Antibody changes at the surface of a PaaI family thioesterase

The target is a PaaI family thioesterase from Oceanospirillaceae, possibly a single domain of it.

Target sequence: MKIERVSEGEAVLTMPFFEEYAQGAGLMHGGALTALADTAVAMAIKSVLPEGTHFGTIALESRFLSAVRQGWVTAQANVISREGRDLVGHATVFDDQQQPVIEFESRFRVARRQNHQSV

The binder is an antibody Fv that starts as: VH: EVTLKESGPALVKPTQTLTLTCTFSGFSLATSRVAVGWIRQPPGKALEWLANIGYDDKKYYNPSLKNRLTISKDTSKNQVVLTMTNMDPVDTATYYCARMGGLGFSVWGQGTMVTVSS VL: DIQMTQSPSSLSASVGDRVTITCLASEDIDFSLAWYQQKPGKAPKLLIYAAAILRSGVPSRFSGSGSGTDYTLTISSLQPEDFATYYCQQNFTKIVTFGGGTKVEIK

Predicted complex (target, then binder):
Amino acid sequence: MKIERVSEGEAVLTMPFFEEYAQGAGLMHGGALTALADTAVAMAIKSVLPEGTHFGTIALESRFLSAVRQGWVTAQANVISREGRDLVGHATVFDDQQQPVIEFESRFRVARRQNHQSV
Amino acid sequence: EVTLKESGPALVKPTQTLTLTCTFSGFSLATSRVAVGWIRQPPGKALEWLANIGYDDKKYYNPSLKNRLTISKDTSKNQVVLTMTNMDPVDTATYYCARMGGLGFSVWGQGTMVTVSS
Amino acid sequence: DIQMTQSPSSLSASVGDRVTITCLASEDIDFSLAWYQQKPGKAPKLLIYAAAILRSGVPSRFSGSGSGTDYTLTISSLQPEDFATYYCQQNFTKIVTFGGGTKVEIK
């Protein structure tokens, strides 16, 4: 995976089709496409959090729209909402003809960074 | 370049309903996964948030004004619309629309001044 | 909803001064705070998000700090173009609130 851009709640990542990791019909593995999307969303989330913040995935959904047989894919991700410690991010993965192949959404929970308890 | 432009009446009479439209250029409401909000500012006073509408069409309103506000979007026209009922002279303000990216309102319209008087 | 108390409401300063503006939230907002600059007749401009992250193109004399309920905007050496009104804003929840603003005036 290659990071093309990460800034201000947005991330763009690319990944080539590797024939060695293709599934039996010669198609890019859906798990690899989902991992690209998930990584892109996580980077978008990280870009709007203080350095050193821990956060974890609490739910995700991947909707597969079409197959990839060759070339490159691009994940475009952005942070779409926050409620308390929960953030939601979305990514669309495009093939090299700019057709959407995955719509992906994930929900993250931010860990507390610092103890603010009175002594 | 992403731009937002507010449009609507400059003058409204008390009790009338205000309808404001925000038109977007340089990005698509249909495909962009961002929120759009409305903020107002009475002359010489602080910013006051009114409403947001999310990508998923979820709507959030300032609790003190929720009974008077309706936000909607028309992705085919690349527009967001705010309606505010029962206008009063205290509602005289500049009204802004803004795109909420990540953790802030990153792009603002120029604002439109709305005066409420008899 | 979350109340944002900004202080001072106004201040007078000279070019070159160090200026600090504080923003107090009624509950822990976990760094979900933005700072805006607004000049007369203009829309607000986002300067800082996530309490301390400078937006691209914002001069390094601007900095944000704080945690929990207490946050600060600092201008390390005030410039003529920095005379403006500054607002904090929380987006920890879907119900957004702004501070009351701080007007920074030339002395």
């Amino acid at each position: 995976m290659k990071i093309e851009r990460v800034s201000e709640g947005e991330a763009v990542l690319t990944m080539p089709f590797f024939e060695e990791y293709a599934q039996g019909a010669g198609l890019m593995h859906g798990g690899a496409l989902t991992a690209l999307a998930d990584t892109a969303v996580a980077m978008a989330i990280k870009s709007v959090l203080p350095e050193g913040t821990h956060f974890g995935t609490i739910a995700l959904e991947s909707r597969f729209l079409s197959a990839v047989r060759q070339g490159w894919v691009t994940a475009q991700a952005n942070v779409i909402s926050r409620e308390g410690r929960d953030l939601v991010g979305h990514a669309t993965v495009f093939d090299d003809q700019q057709q959407p192949v995955i719509e992906f959404e994930s929900r993250f929970r931010v860990a507390r960074r610092q103890n603010h308890q009175s002594v | 370049e992403v731009t937002l432009k507010e449009s609507g009446p400059a003058l409204v009479k008390p009790t009338q309903t205000l309808t404001l439209t925000c038109t977007f250029s340089g990005f698509s409401l249909a495909t962009s996964r961002v929120a759009v909000g409305w903020i107002r500012q009475p002359p010489g006073k602080a910013l006051e948030w009114l409403a947001n509408i999310g990508y998923d069409d979820k709507k959030y309103y300032n609790p003190s004004l929720k009974n008077r506000l309706t936000i909607s979007k028309d992705t085919s026209k690349n527009q967001v619309v705010l309606t505010m009922t029962n206008m009063d002279p205290v509602d005289t303000a500049t009204y802004y629309c803004a795109r909420m990216g990540g953790l802030g309102f990153s792009v603002w319209g120029q604002g439109t001044m709305v005066t409420v008087s008899s | 909803d979350i109340q944002m108390t900004q202080s001072p409401s106004s201040l007078s300063a000279s070019v070159g001064d160090r200026v600090t503006i504080t923003c107090l939230a009624s509950e822990d907002i976990d760094f979900s705070l933005a700072w805006y600059q607004q000049k007369p007749g203009k829309a607000p401009k986002l300067l800082i998000y996530a309490a301390a992250i400078l937006r691209s193109g914002v001069p390094s004399r601007f900095s944000g700090s704080g945690s929990g309920t207490d946050y600060t905007l600092t201008i390390s050496s005030l410039q003529p173009e920095d005379f403006a009104t500054y607002y904090c804003q929380q987006n920890f929840t879907k119900i957004v609130t702004f501070g009351g603003g701080t007007k920074v005036e030339i002395k």

Residues are numbered sequentially along each chain, not by an antibody scheme. The target's site centres on a strand and loop running from N78 to R85. It also takes in acidic E8 and E10, a hydrophobic patch at V48, L49 and P50, and H90, E103 and R113. All structures and outcomes here are computed, so they are plausible estimates rather than measurements.

1. Q: What happens with light-chain D30G?
A: Computed binding falls sharply from the starting design. D30, in CDR-L1, forms a salt bridge with target R82, whereas the mutant cannot be placed reliably on the target. Losing the charge and loosening the loop may both contribute.

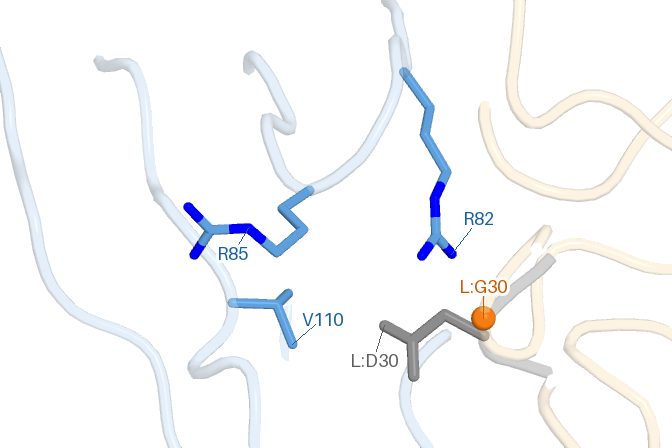
Light-chain D30G is shown near target R82, R85 and V110, with the old side chain gray, the new one orange and target residues blue. These views use one predicted model apiece and draw its polar contacts as dashes; the text follows the consensus of the predictions, so the two can differ.

2. Q: How does light-chain D30V fare?
A: It ranks worse than the start. A backbone hydrogen bond replaces the salt bridge to target R82, and light-chain F92 loses contact with that arginine. New CDR-L2 contacts with target V48 and E8 apparently cannot make up for the missing carboxylate.

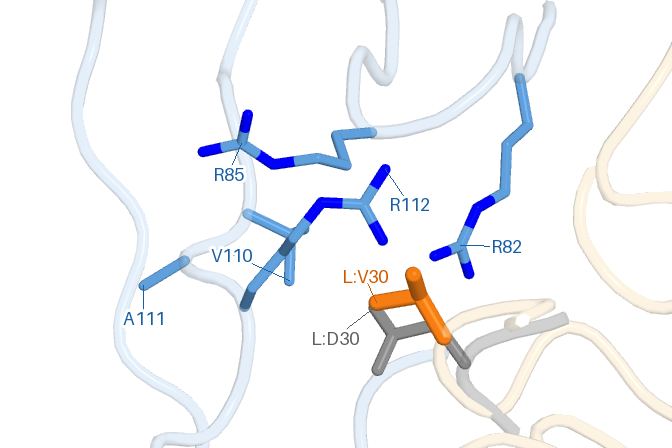
Light-chain D30V is shown with target R82, R85 and V110.

3. Q: What about heavy-chain R33W with light-chain Y49P and I53M?
A: The mutant greatly underperforms the start in silico. R33, in CDR-H1, engages target N78, H90 and E103, while framework Y49 lies against target E8 and V48. Tryptophan cannot keep the E103 salt bridge, and proline may distort the framework, but no dependable complex emerges to show either effect.

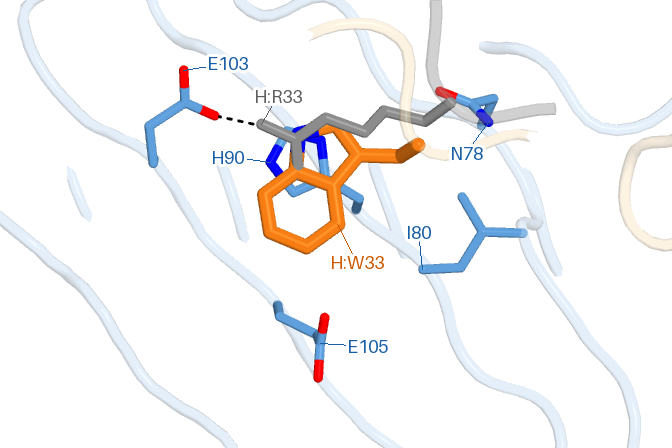
Heavy-chain R33W is shown with target N78, H90 and E103.

4. Q: What do light-chain Y49F, I53T and R55N do?
A: They are predicted to diminish binding severely. In the start, Y49 and CDR-L2 residue R55 both meet target E8, the arginine through a salt bridge, while I53 only grazes the target. The mutant's placement is uncertain, so weaker pairing with E8 is just one possible cause.

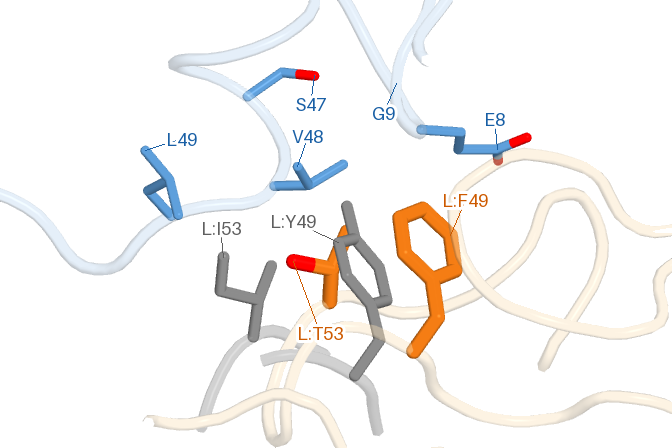
Light-chain Y49F and I53T are shown with target E8, S47, V48 and L49.

5. Q: How does heavy-chain R33L fare alongside light-chain D28Q and I53F?
A: The mutant ranks far worse than the start, and its position on the target is unresolved. D28 and I53 make little contact beforehand, which casts suspicion on R33L: leucine cannot reproduce arginine's polar bonds to target H90 and E103.

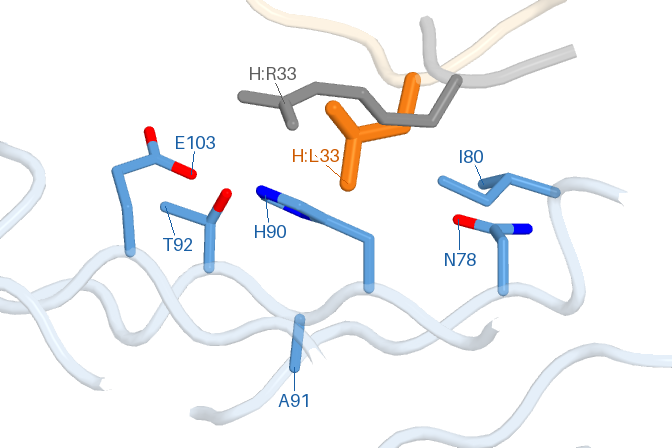
Heavy-chain R33L is shown with target N78, H90 and E103.

6. Q: What follows from light-chain F31Y, Y49H and K94Y?
A: Computed binding drops steeply. Y31 keeps the contacts with target P50 and R113 and adds a hydrogen bond to R113, and Y94 still meets target E83. H49 retains target V48 but loses E8. That loss may matter, though the contacts hardly explain so large a drop.

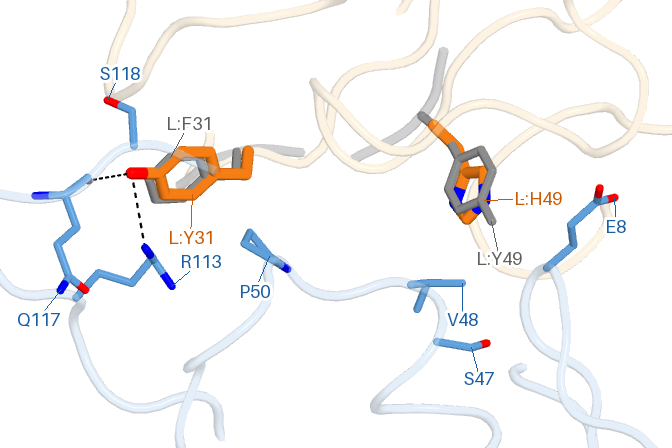
Light-chain F31Y and Y49H are shown with target E8, V48, P50 and R113.

7. Q: What if heavy-chain V34T and G102K accompany light-chain R55N?
A: The set is predicted to destabilize the complex relative to the start. K102, in CDR-H3, takes over the salt bridge to target E8 from R55, while N55 and T34 make no lasting contact. Heavy-chain R33 trades target E103 for E105 and loses N78. The relocated charge seems an imperfect substitute in this combination.

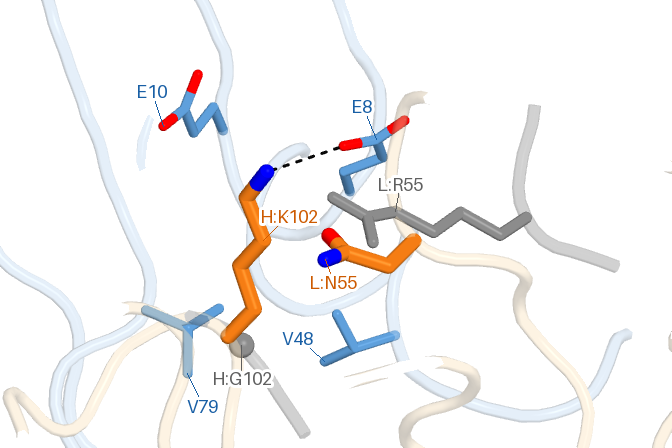
Heavy-chain G102K and light-chain R55N are shown with target E8, E10, V48 and V79.

8. Q: What does heavy-chain G54Y do?
A: Computed binding goes up, and this mutant becomes the current lead. Glycine in CDR-H2 makes no stable contact, whereas tyrosine rests against target I80 and S81, probably covering unused strand surface. The backbone hydrogen bond to target N78 passes from heavy-chain R33 to S32, and light-chain S56 gains one to target E8.

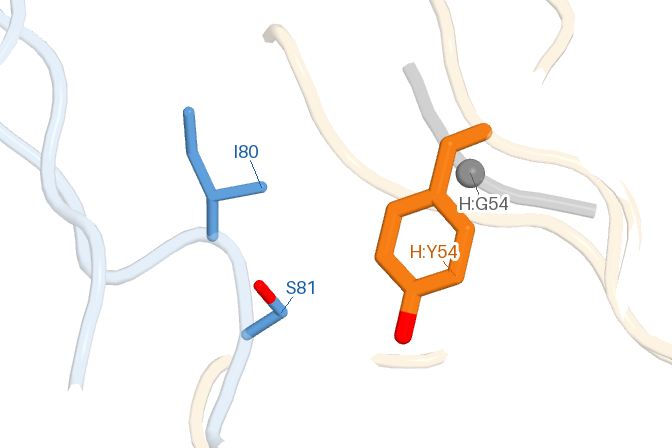
Heavy-chain G54Y is shown with target I80 and S81.

9. Q: What comes of adding heavy-chain G101K with light-chain S32A and A52V?
A: The mutant outperforms the current lead in silico, and all three changes are kept. Two idle positions now reach the target: K101 forms a salt bridge with E10, and V52 meets P50. A32 exchanges serine's hydrogen bond to target R82 for nonpolar contact, and heavy-chain L103 settles against target V79 and S81. No single change can claim the gain.

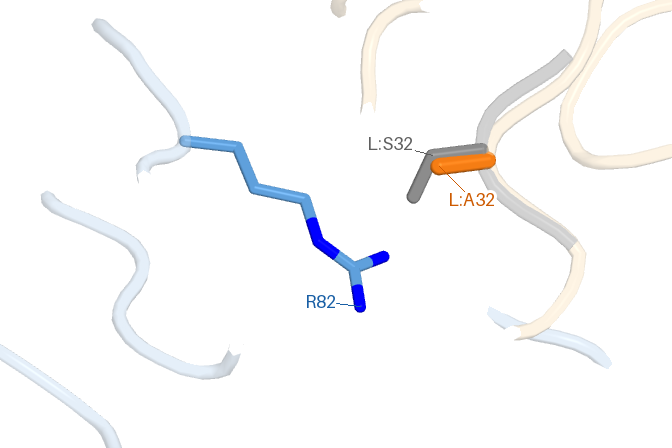
Light-chain S32A is shown with target R82.

10. Q: How do light-chain D28T, T93N and K94R fare?
A: Together they rank far worse than the current lead. Positions 28 and 93 remain marginal. R94, in CDR-L3, gains a salt bridge to target E83 and a hydrogen bond to S81, but light-chain D30 swaps its salt bridge with target R82 for a backbone hydrogen bond. That loss may outweigh the gains.

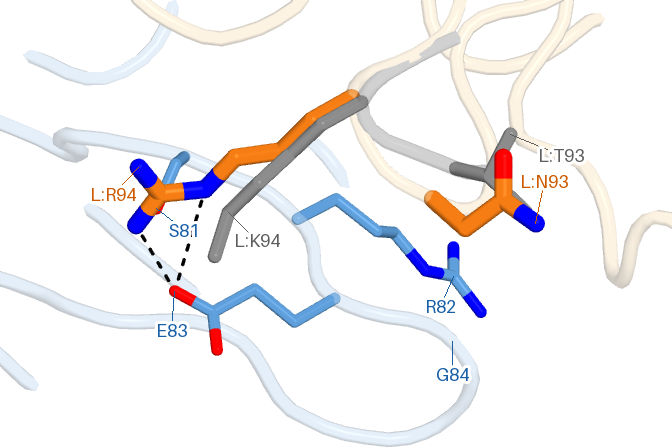
Light-chain K94R and T93N are shown with target S81 through G84.

11. Q: What about heavy-chain G104T with light-chain K94Q and V96K?
A: The trio is predicted to boost binding and joins the current lead. Q94 keeps lysine's backbone hydrogen bond to target E83, and positions 104 and 96 have no persistent target contact before or after. The contacts leave this improvement unexplained.

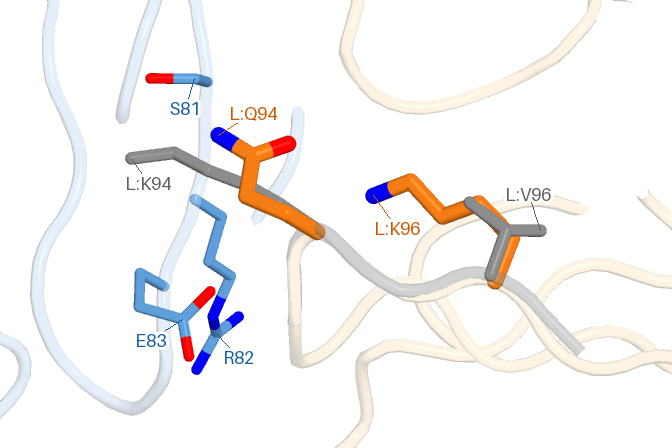
Light-chain K94Q and V96K are shown with target S81, R82 and E83.

12. Q: What is the effect of light-chain A32V?
A: Computed binding goes down sharply. Valine touches target R82 just as alanine does, but light-chain A50 loses contact with target L49. The branched side chain may be too bulky here, nudging the neighbouring loop away.

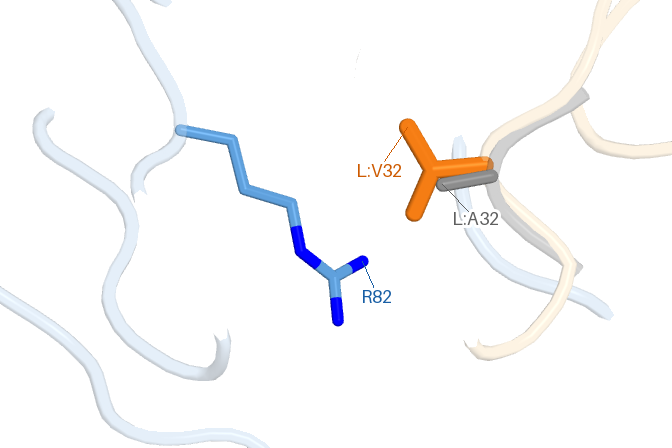
Light-chain A32V is shown with target R82.

13. Q: What happens with heavy-chain L103N plus light-chain F31I and I53M?
A: They are predicted to destabilize the complex greatly. L103 covers target V79, S81 and R82, whereas asparagine keeps only R82, hydrogen bonding to its backbone. I31 preserves the contacts with target P50 and R113, and M53 stays peripheral. Lost hydrophobic coverage of the strand is a likely contributor.

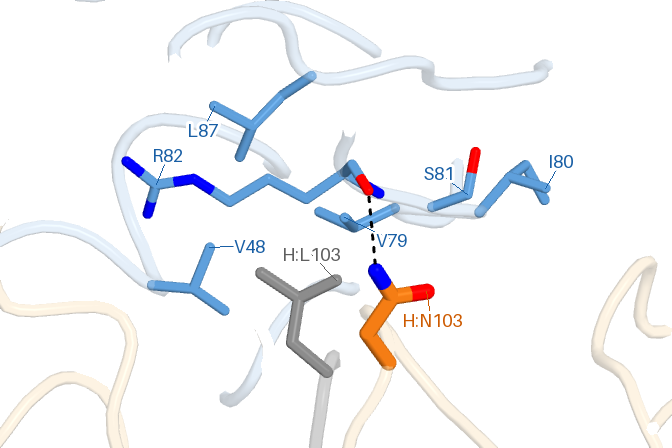
Heavy-chain L103N is shown with target V79, S81 and R82.

14. Q: How do heavy-chain Y55Q, K101T and G102R perform?
A: They underperform the current lead by a wide margin in silico. Q55 gives up tyrosine's contact with target I80, and T101 loses the salt bridge to target E10. R102 pairs with target E8, but the light chain loses hold of target L49 and P50. The new pairing apparently cannot repay these losses.

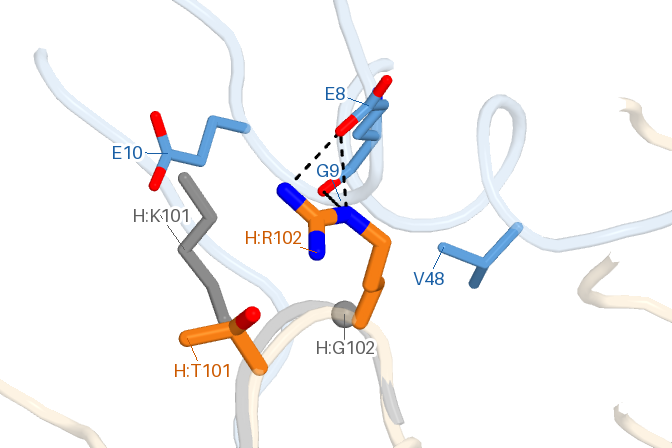
Heavy-chain G102R and K101T are shown with target E8, G9, E10 and V48.

15. Q: What results from light-chain D30Y, S56T and F92R?
A: The mutant ranks far worse than the current lead, with no trustworthy binding arrangement. S56 has no firm contact to lose, but D30 pairs with target R82, and F92 lies against target R82 and G84. Removing an acid and adding a positive charge beside R82 plausibly turns attraction into repulsion.

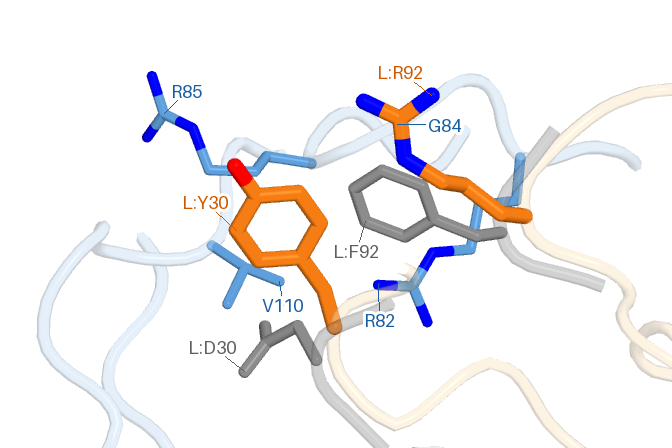
Light-chain F92R and D30Y are shown with target R82, G84 and R85.

The best design overall ranks far better than the start. It carries heavy-chain G54Y, G101K and G104T, with light-chain S32A, A52V, K94Q and V96K.

Final sequence: VH: EVTLKESGPALVKPTQTLTLTCTFSGFSLATSRVAVGWIRQPPGKALEWLANIYYDDKKYYNPSLKNRLTISKDTSKNQVVLTMTNMDPVDTATYYCARMKGLTFSVWGQGTMVTVSS VL: DIQMTQSPSSLSASVGDRVTITCLASEDIDFALAWYQQKPGKAPKLLIYAAVILRSGVPSRFSGSGSGTDYTLTISSLQPEDFATYYCQQNFTQIKTFGGGTKVEIK

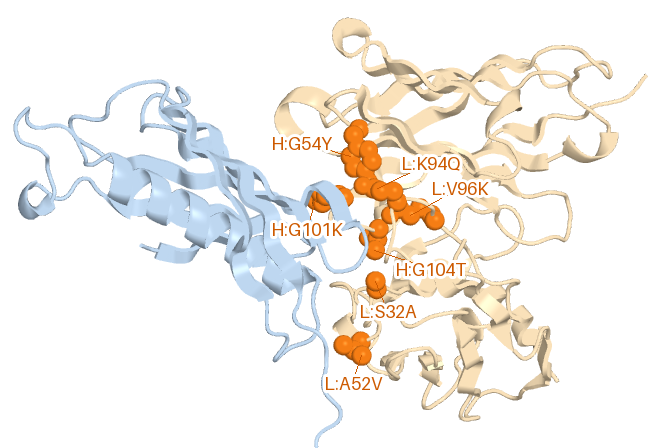
The final complex is shown with the target pale blue, the binder pale orange and side chains that differ from the start as orange spheres.

The predictions favor a binder that surrounds target R82 with light-chain side chains of three kinds: acidic at 30, small at 32 and aromatic at 92. Along target V79 to S81, they favor heavy-chain aromatics at 54 and 55 and a hydrophobic residue at 103. Target E103, E10 and E8 each suit a basic partner, respectively heavy-chain R33, heavy-chain K101 and light-chain R55. Light-chain Y49 also supports target E8, while nonpolar light-chain F31 and V52 cover target P50.

Only light-chain 30 and 32 and heavy-chain 54 are tested alone, so the other preferences are less certain. The predictions argue against removing the acid at light-chain 30, placing a branched residue at light-chain 32, or buying new polar bonds at the cost of established salt bridges and hydrophobic contact.